Substitutions in a minibinder against an SRPBCC family protein from Micrococcales

Target, the SRPBCC family protein: MRLQRIVTVEKPLEKVFAYLSDFTTTTEWDPGTVRTVRTSGDGGFGTEYQNTSTFAGRQTELTYVVVDLVPNRHISLRGENKTVIANDTMTFREAGGKTEVTYTADFTFKGITRFIAPFLKPAFTRLGDEAETGMASALARL

Starting binder, 82 residues: FRGRALSPEDRRRLARFKRLFRLLARLFKRIDPDGDVDFYLDAMAEVLESPRDAERAARRLLRILREPYPEPVRAVEAELAR

The site had a hydrophobic helical stretch (target I112, F115, I116, F119, L120 and A123) beside strands and loops of more mixed character (target F55, A56, R58, T60, K82, T83 and F109). Binder helices 1 and 3 lay against the hydrophobic stretch, while helix 2 spanned both regions.

All structures and binding outcomes here were predicted in silico, with nothing measured. Each trial was made on the current lead and compared with it, beginning with the starting binder.

1. For the binder carrying L41Q+A57Y, predicted association was less favorable than for the current lead. Binder L41 in helix 2 had touched target I116, and binder A57 in helix 3 had touched target F119. The variant could not be placed reliably. Added polarity at 41 or crowding at 57 may have disturbed these hydrophobic contacts.

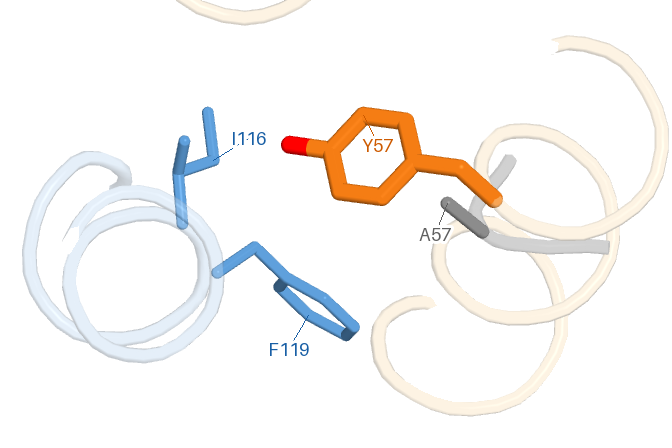
A57Y near target I116 and F119, with the old side chain gray, the new one orange and target residues blue. Here and below, any dashes link polar atoms that lie close in one sampled model; the discussion ignores those that don't recur across predictions.

2. The call for I31L+F39A was that predicted binding stayed about flat, so the lead was unchanged. In helix 1, leucine kept the contact with target I112. In helix 2, binder F39 had covered target F55, R58, Q59 and T60, whereas alanine reached only R58. Binder Y40 picked up target F55, perhaps compensating for the missing ring.

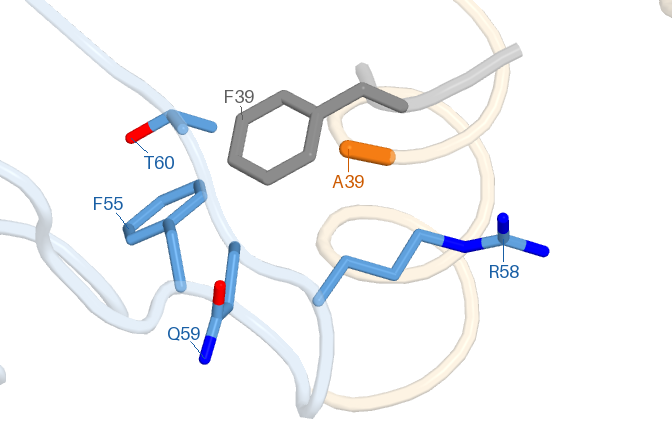
F39A with target F55, R58, Q59 and T60.

3. In silico, the A43S+L61F variant's affinity declined. Binder A43 in helix 2 had rested against target F55, and binder L61 in helix 3 against target F115 and F119. No dependable complex emerged, so a misplaced hydroxyl and an oversized ring both remained possible causes.

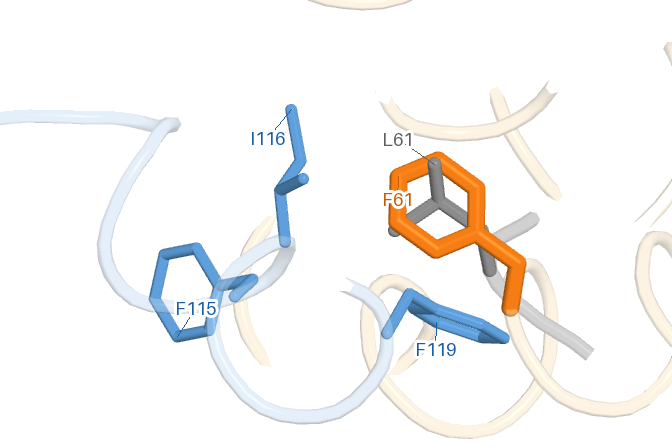
L61F with target F115, I116 and F119.

4. The binder carrying D42N roughly matched the current lead in modelled binding and was not kept. Binder D42 in helix 2 had formed a salt bridge with target R58, which the neutral amide only grazed. Binder V37 gained contact with target I112. That salt bridge therefore seemed dispensable.

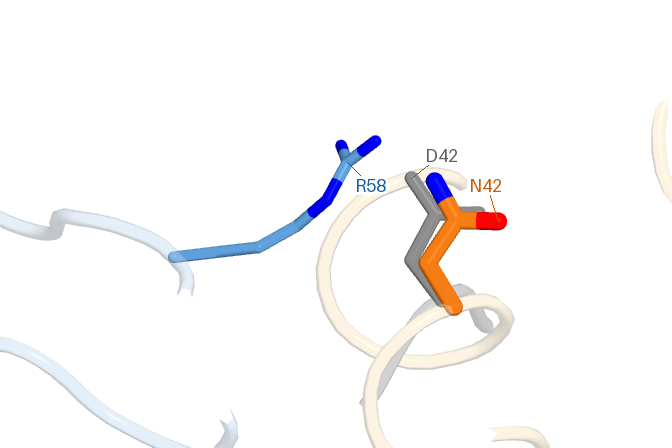
D42N with target R58.

5. The D42W+R60L variant was predicted to be less able to bind. It replaced the aspartate paired with target R58 and a helix 3 arginine lying against target F119. With no trustworthy placement of the variant, the bulk of tryptophan could not be separated from the loss of arginine's long side chain.

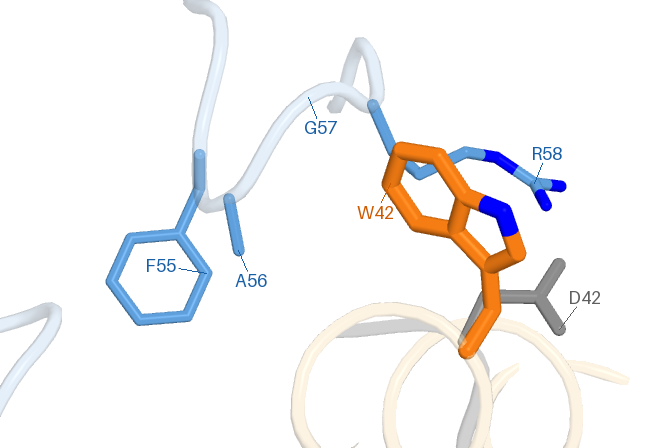
D42W laid onto the earlier design's pose, with target F55, A56, G57 and R58.

6. With Y40R, computed association was disfavored relative to the current lead. Binder Y40 in helix 2 had hydrogen-bonded to target T83 while nestling against target F109, T113 and I116. The variant had no well-defined binding mode. A flexible, charged side chain was probably a poor substitute for a ring in this largely nonpolar pocket.

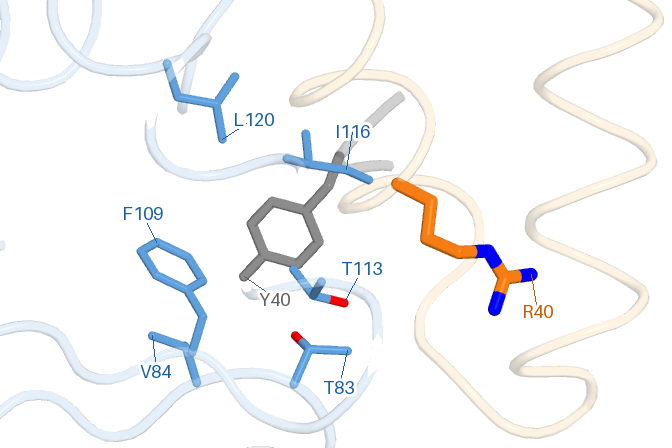
Y40R laid onto the earlier design's pose, with target T83, V84, F109, T113, I116 and L120.

7. For Y40K, predicted binding was down. Lysine, like arginine, gave no reliable complex, reinforcing the inference that the pocket between target T83 and I116 suited an aromatic ring better than a positive charge.

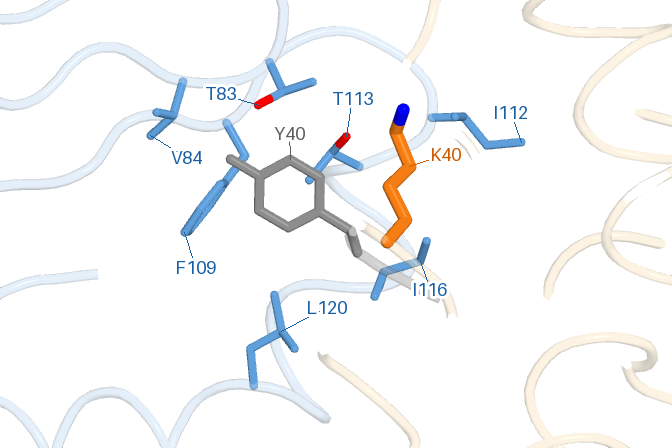
Y40K with target T83, V84, F109, I112, T113, I116 and L120.

8. The computed affinity of D36N+E46D improved, and this variant became the current lead. In helix 2, binder E46 had touched target A56, whereas the shorter aspartate formed a salt bridge with target R58. Binder loop residue 36 went from brushing target T60 and T83 to brushing only T83, and binder D32 gained a hydrogen bond to the target I112 backbone. The new polar contacts plausibly helped, but neither substitution was tested alone.

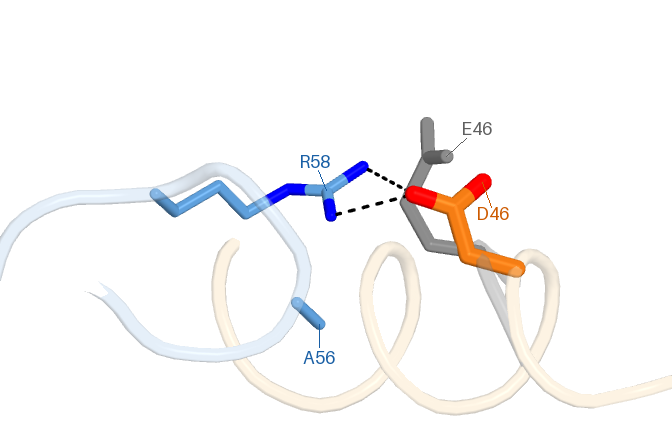
E46D with target A56 and R58.

9. The binder carrying G35E+Y40F underperformed the current lead in predicted binding. Phenylalanine still occupied the pocket but lacked the hydroxyl that bonded to target T83. In the binder loop, G35 had made a backbone hydrogen bond to target T113, while glutamate found no lasting contact. Binder D32 also lost its bond to target I112. Any of these lost hydrogen bonds could have mattered.

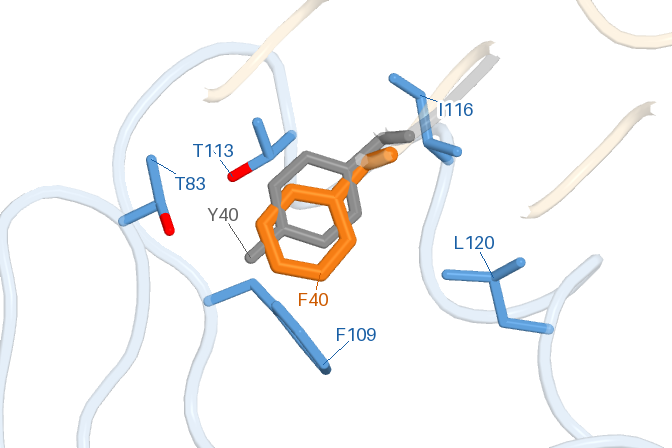
Y40F with target T83, F109, T113, I116 and L120.

10. F28Y+P68M was expected to leave the binder less able to bind. In helix 1, tyrosine kept target I112 and added I116, while methionine at loop position 68 kept target F115. Elsewhere, binder I64 lost target F119, binder L65 lost target F115, and the binder D32 hydrogen bond disappeared. The larger side chains may have shifted helix 3.

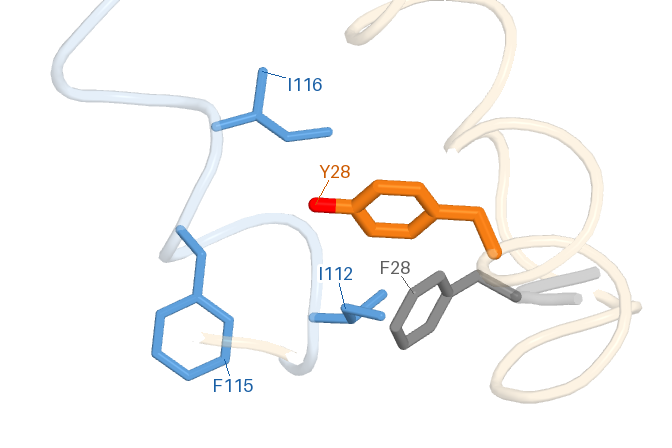
F28Y with target I112, F115 and I116.

11. For D42G, modelled association was less favorable than for the current lead. A backbone hydrogen bond to target R58 replaced aspartate's contact with it. Binder N36 and F39 gained contacts, but binder D32 lost target I112 and binder L61 lost target F119. Since asparagine had been tolerated, glycine's tendency to loosen a helix seemed a likelier cause than the missing charge.

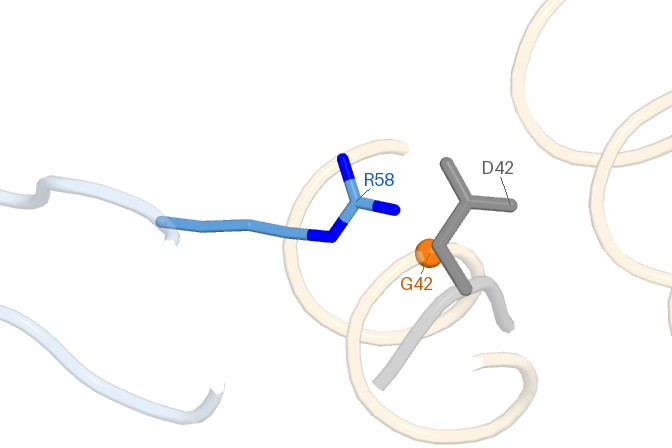
D42G with target R58.

12. The call for D42K+L65Y was that predicted binding fell sharply. Lysine still lay against target R58, bringing like charges together. In helix 3, binder L65 had touched target I112 and F115, but tyrosine kept only I112. Binder D32 and V47 also lost target I112 and A123, respectively. Repulsion, poor fit or both could have contributed.

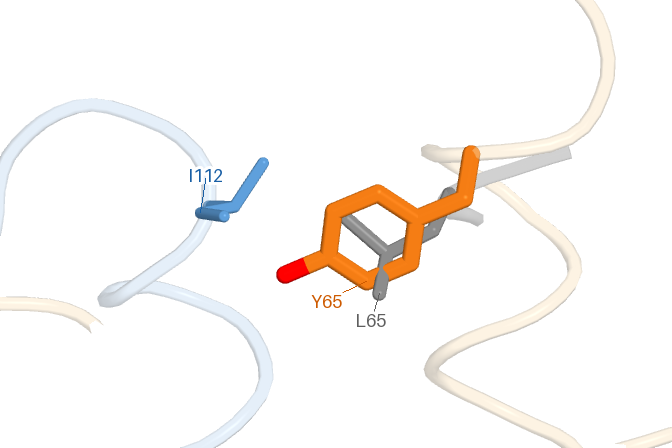
L65Y with target I112, the old binder laid onto the new pose.

13. In silico, the affinity of D32E+V47R was on par with the current lead, which stayed in place. Glutamate in the binder loop kept the bond to the target I112 backbone and also reached target G111. In helix 2, arginine gave up valine's contact with target A123 and sat near the like-charged target R126. Binder Y40 traded target T83 for F55, amid other shifts. Gains and losses may have cancelled.

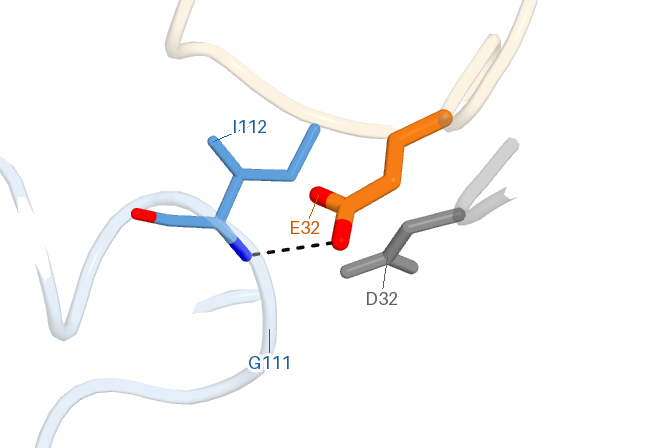
D32E with target G111 and I112.

14. The binder carrying F39A+M44F outperformed the current lead in modelled binding and replaced it. Both positions were in helix 2. Alanine again kept only target R58, with binder Y40 picking up target F55. Binder M44 had touched target I116 and F119, while phenylalanine touched only F119. Binder N36 gained target K82, and binder D32 and D42 lost their contacts. Aromatic pairing with target F119 was a plausible benefit, though F39A's earlier neutral result came with a different partner and lead, so M44F was not isolated.

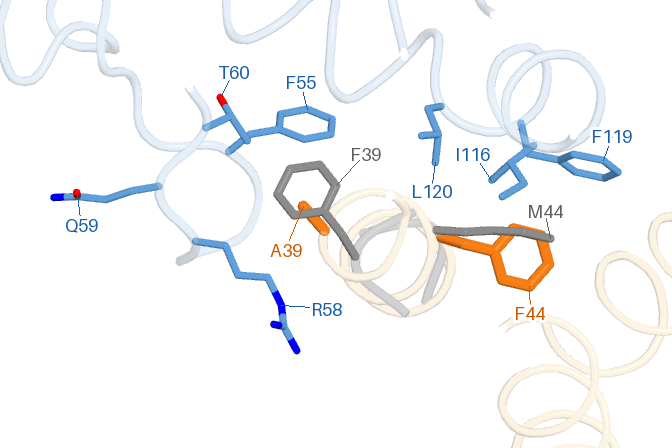
F39A+M44F with target F55, R58, Q59, T60, I116, F119 and L120.

15. L6R was predicted to leave the binder better able to bind, and it was carried forward. Neither residue at this loop position made a persistent target contact. Elsewhere, binder L41 and F44 gained target I116, and binder D42 regained target R58. The effect was presumably indirect, and the contacts did not reveal how it arose.

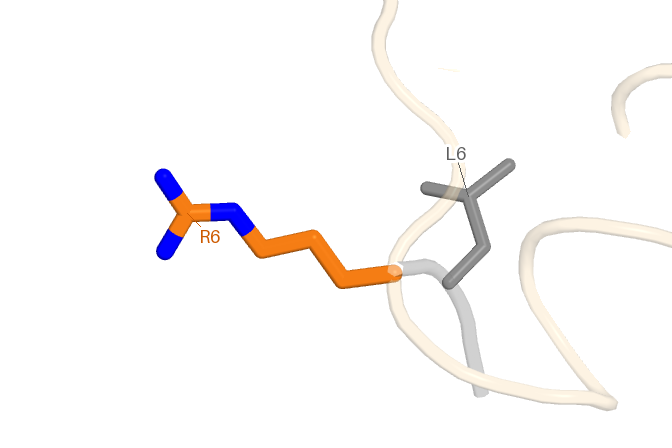
L6R, with no target residue close enough to be drawn.

16. With D42E+I64E, computed association was disfavored. Binder D42's salt bridge with target R58 gave way to glancing contacts with target A56 and R58. In helix 3, binder I64 had lain against target F115 and F119, while glutamate merely skimmed F115. Binder L41 and L61 also lost target I116, though L61 gained target F115. A charge facing those rings was a likely cost, but was not tested separately.

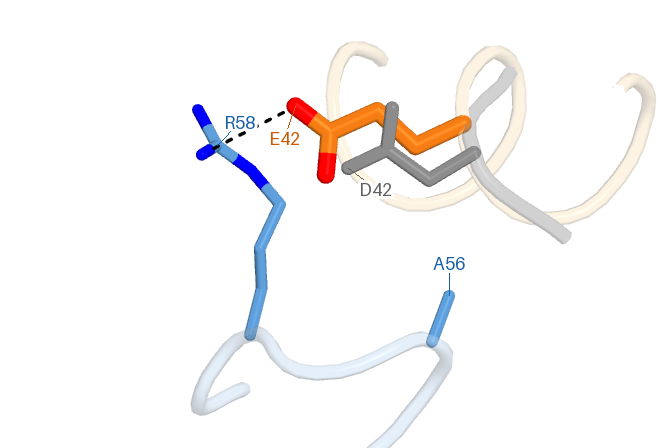
D42E with target A56 and R58.

17. For F28Q, predicted binding was down by a wide margin. Binder F28 in helix 1 had covered target I112 and I116, and the variant could not be positioned with any certainty. A polar amide probably could not replace the ring's broad nonpolar surface against these isoleucines.

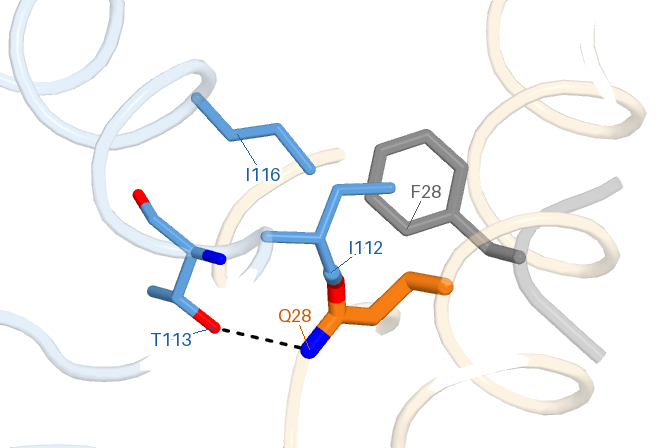
F28Q with target I112, T113 and I116.

18. The computed affinity of D42A+A57K was about level with the current lead, and the pair was not adopted. Alanine only brushed target A56 and R58, and the salt bridges from binder D38 and D42 both vanished. Binder L41 lost target I116, and binder Y69 lost its bond to the target I112 backbone. Lysine kept the contact with target F119, perhaps through its aliphatic stem. The contacts did not explain why these losses cost so little.

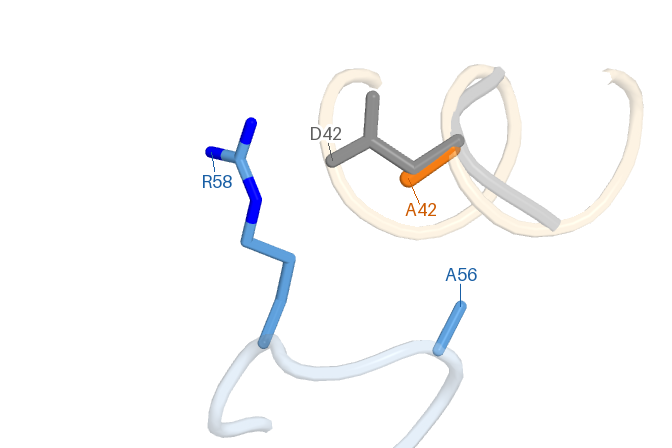
D42A with target A56 and R58.

19. The binder carrying N36Q+A43H fell far short of the current lead in predicted binding. Binder N36 in the loop had touched target K82, and binder A43 in helix 2 had fitted against target F55 and L120. No credible complex was obtained. Histidine may have been too large for that space, although the longer amide at 36 could also have contributed.

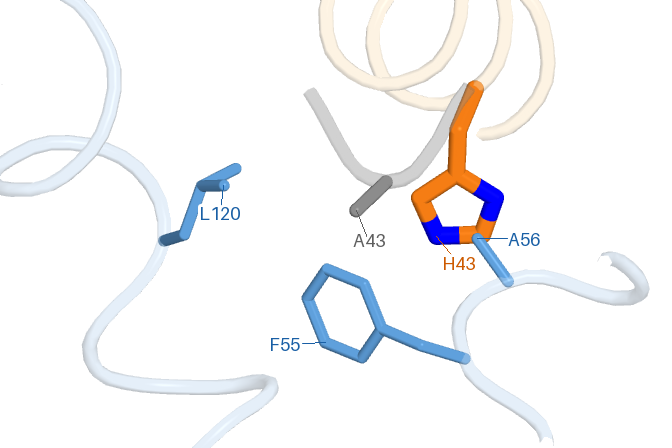
A43H laid onto the earlier design's pose, with target F55, A56 and L120.

The best design overall came from trial 15 and carried L6R+D36N+F39A+M44F+E46D. It was predicted to bind far better than the starting binder, with a confidently modelled interface.

Final binder: FRGRARSPEDRRRLARFKRLFRLLARLFKRIDPDGNVDAYLDAFADVLESPRDAERAARRLLRILREPYPEPVRAVEAELAR

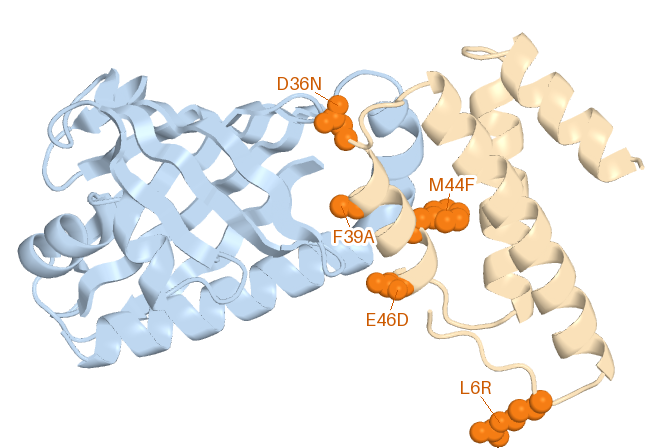
The final complex, with the target pale blue, the binder pale orange and side chains that differ from the start as orange spheres.

Overall, the predictions favored nonpolar cover for target I112, F115, I116 and F119, supplied by binder F28, I31, L41, F44, L61, I64 and L65, with P68 and Y69 alongside. Single substitutions gave the clearest support to phenylalanine at binder position 28 and tyrosine at 40, whose ring filled a pocket while its hydroxyl reached target T83. Paired substitutions suggested, less firmly, a small residue at binder 43, an aromatic at 44 and aliphatic residues at 61, 64 and 65. Alanine sufficed at 39, and arginine was favored at 6, away from the interface.

Around target R58, the best design placed binder D38 and D42, although neutral asparagine or alanine at 42 was tolerated. The predictions argued against glycine at binder 42, a positive charge at 40 and glutamine at 28. More tentatively, they disfavored bulk at 43, larger rings at 61 or 65, and polar or charged residues at 41 or 64, where the binder faced the target's hydrophobic stretch.